Student: The target is the bacterial UPF0102 protein A2909_02520: MLTQKQKIGEIGENMAVKHLKKRGFKILDRNYRKKWGEIDIIAEKDSSGSFLRRIFTPNKILHFIEVKSVAFKPTNQGYQPEENVHSWKKKRLGRAVKTYLLDKKIPEKMGYQIDIMAVFIDLNSKKAKIRMTENVII

The starting nanobody, numbered sequentially along its chain, is: EVQLVESGGGLVQAGGSLRLSCAASGSTSGTVFMGWYRQAPGKQRVVVASIDDDGSTYYSNSVKGRFTISRDNAKNTVYLQMNSLKPEDTAVYYCWLITSLVQRYWGQGTQVTVSS

Modelled complex:
Amino acid sequence: MLTQKQKIGEIGENMAVKHLKKRGFKILDRNYRKKWGEIDIIAEKDSSGSFLRRIFTPNKILHFIEVKSVAFKPTNQGYQPEENVHSWKKKRLGRAVKTYLLDKKIPEKMGYQIDIMAVFIDLNSKKAKIRMTENVII
Amino acid sequence: EVQLVESGGGLVQAGGSLRLSCAASGSTSGTVFMGWYRQAPGKQRVVVASIDDDGSTYYSNSVKGRFTISRDNAKNTVYLQMNSLKPEDTAVYYCWLITSLVQRYWGQGTQVTVSS
């Protein structure tokens, strides 16, 4: 049985995946978990916008994405401040990224970055405000 | 680290007005939501109003029509204009914000006392 926190996290992650697909990302994996760390979403996207650039320098960049979900109720009381107790464990994410690169034999020259997707979920409308912070240093 | 400093609280007669200000200082990744909650003696904290980075506002029913929230993104400051104050509005008012990395910050609070 999923807790309310786990249900909100699942909803937020599904919304994040939908958002990424609309922006041209290809989802490679979700919930990549090891005992020592985890990655919520692993995706790739072409770095070029032009046809000629893709032909001569085709670049795909791996995105290792941490999803942080926040649920709010725009009700009589508005946003409730106790809703968010998630902690980000930067070291665990880093370990999981290293593991993924080795497990999938990703070339050392392959570009990758770590992104944070904040998903603010309005529980009444079932809509979300998404803010992506790309290329976070960990 | 972000620090929030509230100002503008005080004692006012019923029917009066106050304007609260909250300035955020320090390093932020970008502020998505800013807002106010309040806590009356012996009661739970309740959200009063919030405003997001695109200007959308949310008000509790108890203050809707009387209070107005606004923000100045250049100064990283949120305001609460409180009109037609009632004794029931007596509380400590706390500023809060949430960043694009889902970091949460609270102020120390400012006392608002509305006398009958």

Tutor: All the structures and outcomes here are a model's predictions, plausible but unchecked by experiment.

Student: What does the first step, S50L in CDR2, do?

Tutor: Predicted affinity is higher. S50 has no stable contact, whereas leucine lies against the target's F72 and P74, and binder V47 gains contacts with target P74 and T75. The larger, nonpolar side chain probably covers a hydrophobic patch that serine leaves exposed. This design becomes the parent.

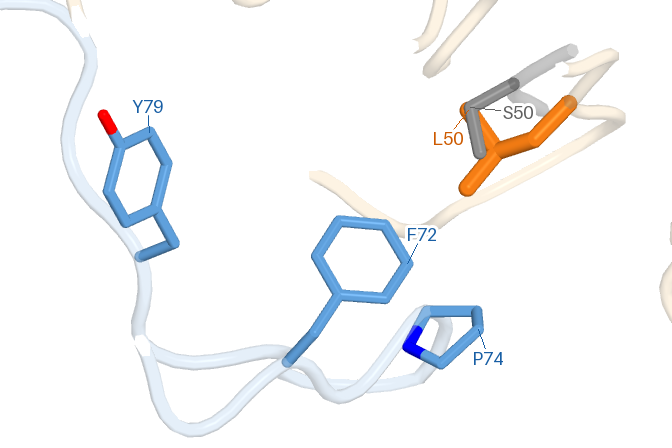
S50L beside target F72, P74 and Y79, with the old side chain gray, the new one orange and target residues blue. Only one of the repeated predictions is pictured each time, with dashes for its possible hydrogen bonds; the text counts only contacts that most of the models share.

Student: What about D53N+I98M, in CDR2 and CDR3?

Tutor: Predicted affinity is much lower, so the parent stays. D53 forms salt bridges with target K129 and R131, while neutral asparagine manages only a hydrogen bond to K129. Methionine keeps I98's contact with target F120 and adds F72. The lost charge is a plausible cause, but the two substitutions cannot be separated here.

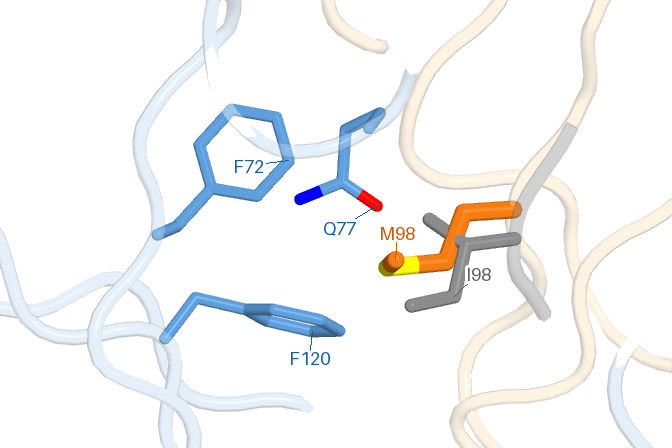
I98M with target F72, Q77 and F120.

Student: And F33L+D52E, in CDR1 and CDR2?

Tutor: This gives far lower predicted affinity, and the model cannot place the binder reliably. In the parent, F33 touches target F72, F120 and K129, and D52 pairs with K129. Leucine gives up the broad aromatic face and glutamate moves the charge outward; either could spoil the fit.

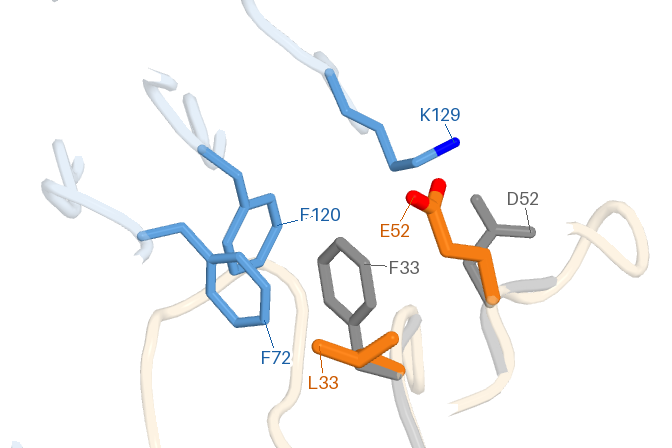
F33L+D52E laid onto the parent's pose, near target F72, F120 and K129.

Student: How does I98A fare on its own?

Tutor: Predicted affinity is much lower, with no dependable binding arrangement. I98 rests on the target's F120, and alanine is probably too short to reach that ring. This position appears to need nonpolar bulk.

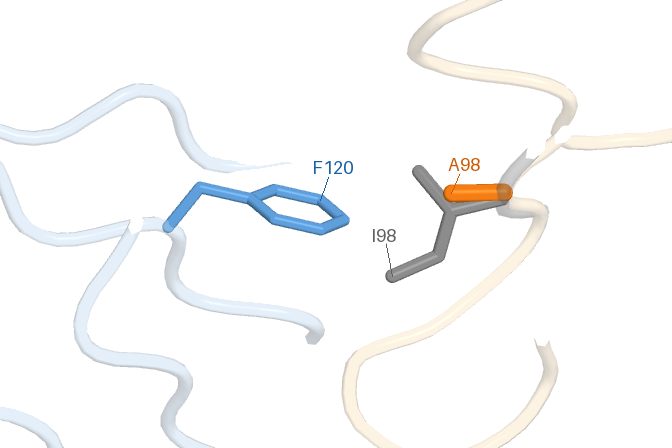
I98A laid onto the parent's pose, beside target F120.

Student: What happens with D52N+D53N in CDR2?

Tutor: The pair leaves predicted affinity far lower. N52 still leans on target K129 and N53 only grazes R131, but their salt bridges are gone. The binder shifts, and its V47 leaves target P74 and T75. Since these amides resemble aspartate in shape, the result suggests that negative charge matters in this loop.

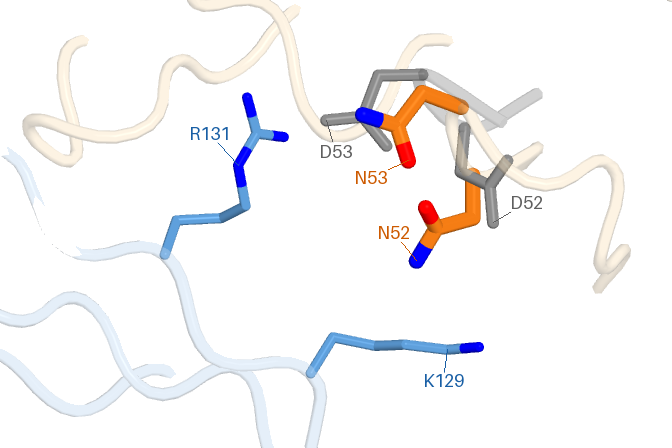
D52N+D53N with target K129 and R131.

Student: What about D52S+Y58M, both in CDR2?

Tutor: Predicted affinity is higher, making this the new parent. Y58 touches target P74, whereas flexible methionine reaches F72, Y79 and D122. Serine stays against target K129, though positions 52 and 53 both lose their salt bridges to it.

The binder also settles differently. Its framework V47 trades target P74 and T75 for Y79, including a backbone-to-backbone hydrogen bond, and its Y37 meets target P81. That new fit may outweigh the lost charge pairs. Neither substitution can take sole credit, but D52 is dispensable in this combination.

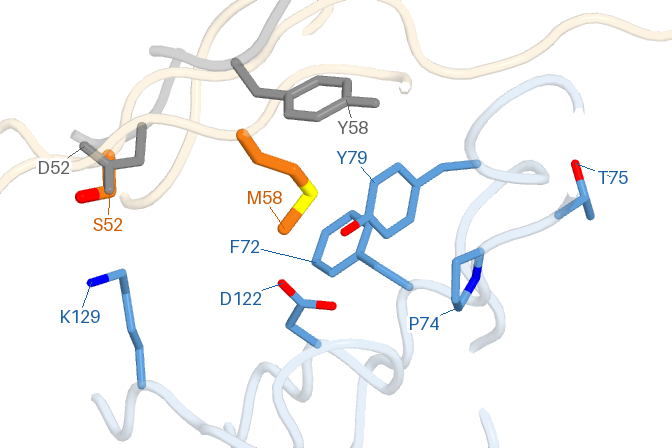
D52S+Y58M among target F72, P74, T75, Y79, D122 and K129.

Student: Staying in CDR2, what does L50V+D54Y do?

Tutor: It makes predicted affinity much lower and the binder's placement uncertain. L50 covers target F72, which the shorter valine may struggle to reach. D54 pairs with target K129 and R131, and tyrosine replaces its charge with a bulky ring. Either loss could be responsible.

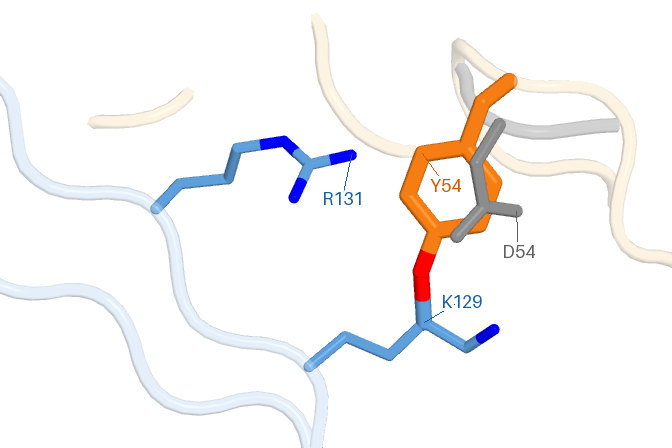
D54Y near target K129 and R131.

Student: And D53N+D54M?

Tutor: Predicted affinity is far below the parent's. D53's salt bridge to target R131 becomes a hydrogen bond, and M54 merely brushes R131 where aspartate pairs with both it and K129. Binder F33 also loses target F72. Neutral side chains seem a poor match for this positively charged patch.

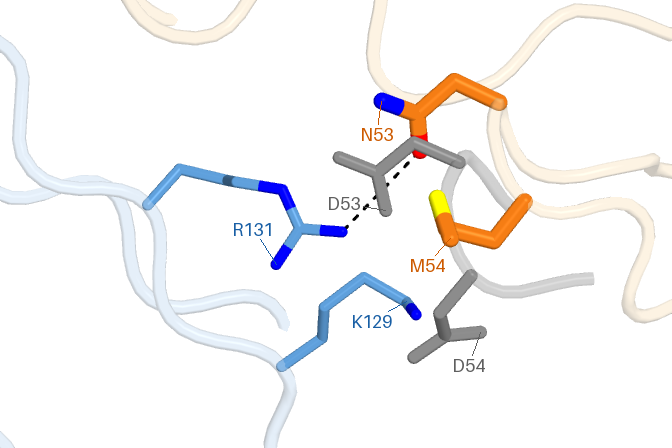
D53N+D54M with target K129 and R131.

Student: What comes of D53P+M58W?

Tutor: Much lower predicted affinity, without a trustworthy model of the complex. Proline removes D53's salt bridge to target R131 and constrains the CDR2 backbone. Tryptophan may be too large for methionine's place among target F72, Y79 and D122. Their separate effects are unknown.

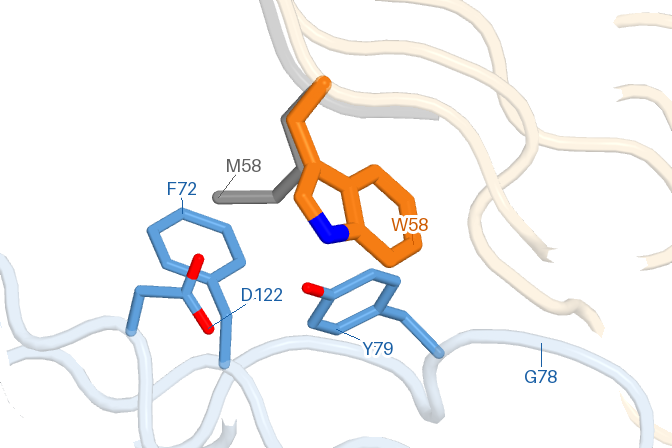
M58W laid onto the parent's pose, near target F72, G78, Y79 and D122.

Student: In CDR3, how does S100D+V102F fare?

Tutor: Predicted affinity is much lower. Aspartate lies against target R131 but lacks serine's hydrogen bond to T133, and binder D54 loses its salt bridge to R131. Phenylalanine keeps valine's contacts with target K68, V70 and A118 and adds S69 and F120. The two acids might compete, or the ring might crowd the site; touching more residues does not guarantee a better fit.

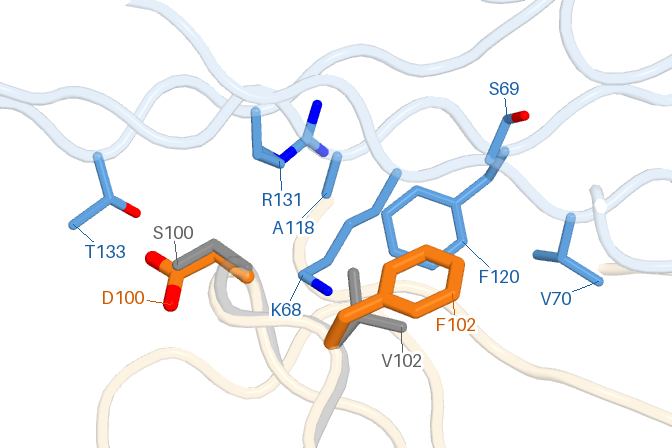
S100D+V102F with target K68, S69, V70, A118, F120, R131 and T133.

Student: And S100G alone?

Tutor: Predicted affinity is again far lower, and no reliable binding mode emerges. Glycine has no hydroxyl to bond with target T133, and it may also loosen CDR3. Serine's small polar side chain evidently matters to the prediction.

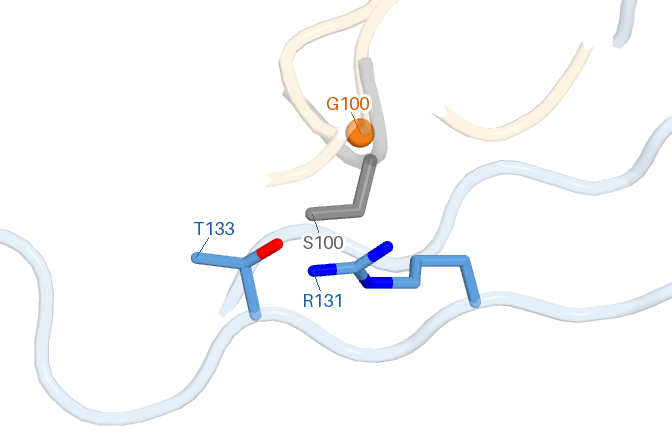
S100G near target R131 and T133.

Student: What does V102Q do?

Tutor: It leaves predicted affinity much lower. Glutamine touches target K68 and A118 and gains a hydrogen bond to the K68 backbone, but both it and binder I98 lose target V70. The new polar bond apparently cannot make up for valine's compact, hydrophobic fit.

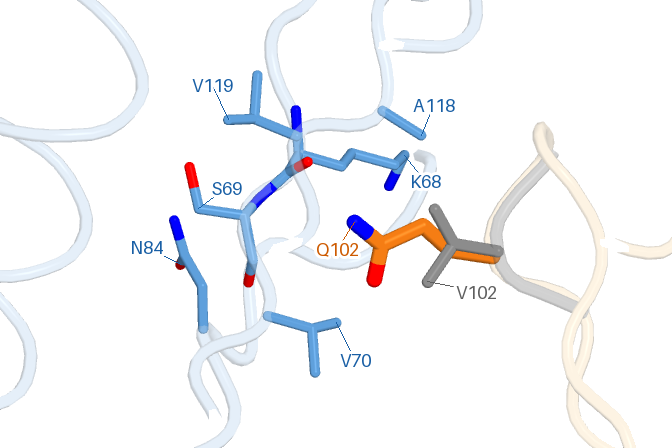
V102Q with target K68, V70, N84 and A118.

Student: Back in CDR2, what about Y59V?

Tutor: Predicted affinity is about the same, so the parent is kept. Tyrosine and valine alike hardly reach target Y79. Some contacts rearrange elsewhere, with binder F33 losing target F72 and I98 losing V70. Those same losses occur in some of the steps above, so they probably cannot explain those outcomes alone.

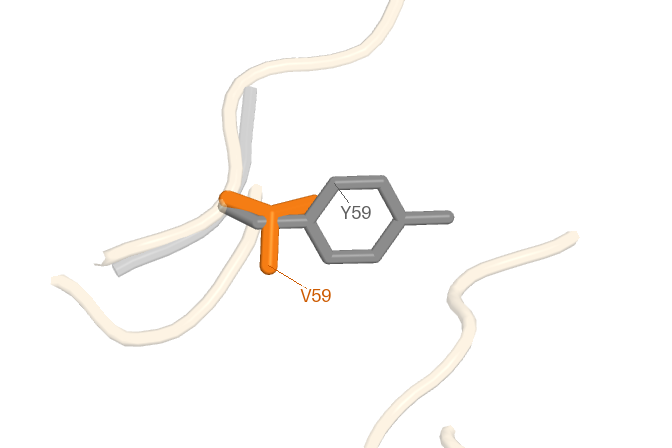
Y59V, with no target residue close enough to be drawn.

Student: And Y59F?

Tutor: There is no real change in predicted affinity, and the parent stands. Phenylalanine, like tyrosine, only skims target Y79. Neither the hydroxyl nor, judging from valine, the ring seems to contribute much.

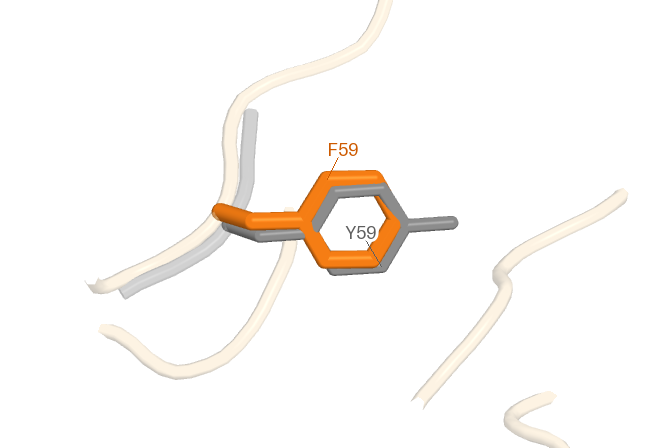
Y59F, with no target residue near enough to show.

Student: How about V102E in CDR3?

Tutor: Predicted affinity is much lower, and the model finds no convincing placement. Target K68 might look like a partner for an acid, but V102 also sits against nonpolar V70 and A118, where burying a charge is likely to be costly. That agrees with the glutamine result.

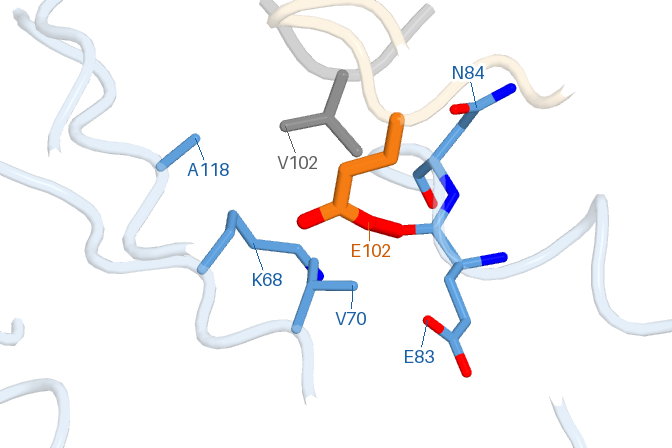
V102E near target K68, V70, E83, N84 and A118.

Student: What happens with L50P+S100T, in CDR2 and CDR3?

Tutor: Together they give far lower predicted affinity. Proline loses leucine's contact with target F72 and may distort the binder's strand, while binder I98 and V102 both leave target V70. Threonine preserves the hydrogen bond to target T133 and adds contact with R131. That makes proline the likelier cause, though neither is tested alone.

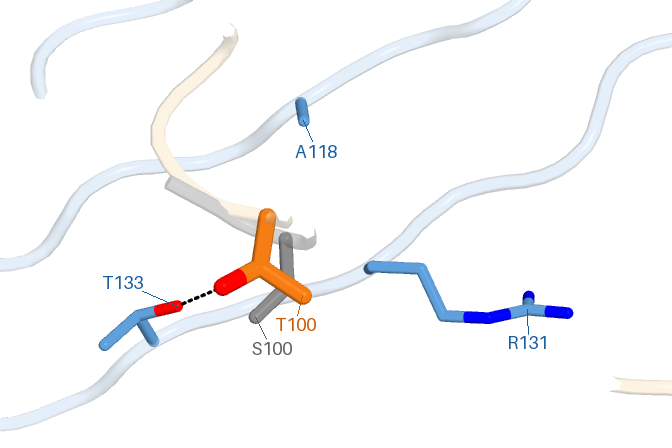
S100T with target A118, R131 and T133.

Student: Which design is best overall?

Tutor: The parent carrying S50L+D52S+Y58M. Its predicted affinity is much higher than the starting nanobody's, and its interface is modelled with confidence.

Its sequence is: EVQLVESGGGLVQAGGSLRLSCAASGSTSGTVFMGWYRQAPGKQRVVVALISDDGSTMYSNSVKGRFTISRDNAKNTVYLQMNSLKPEDTAVYYCWLITSLVQRYWGQGTQVTVSS

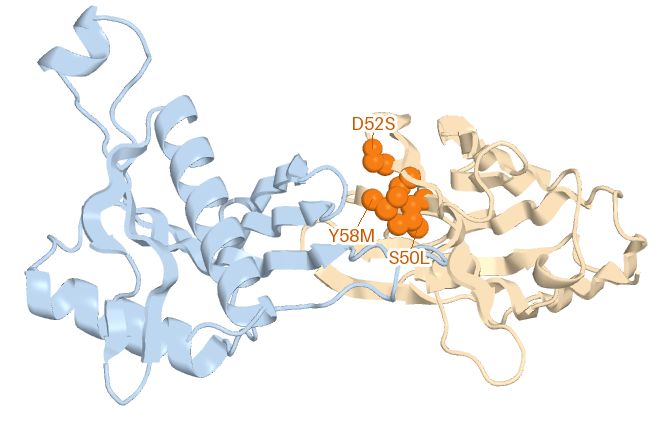
The whole final complex, with the target pale blue, the binder pale orange and the side chains that differ from the start as orange spheres.

Student: So what does this target want from a binder?

Tutor: The predictions favor nonpolar cover over the target's V70, F72, A118 and F120. On the binder, that means leucine at 50, a substantial hydrophobe such as isoleucine at 98, and compact valine at 102, with F33 and M58 adding to the surface. Framework Y37 and V47 meet the target loop around Y79 and P81.

They also favor acids at binder positions 53 and 54, facing the target's K129 and R131, although these are only ever changed alongside another substitution. Binder S100 supplies a hydroxyl for target T133. Position 52 can be serine when paired with M58, and position 59 tolerates both valine and phenylalanine.

The predictions argue against shrinking 98, putting glycine at 100, or placing a polar or charged side chain at 102. Less certainly, because the evidence comes from pairs, they disfavor neutralizing 53 and 54, proline at 50 or 53, and large rings at 54 or 102, or tryptophan at 58.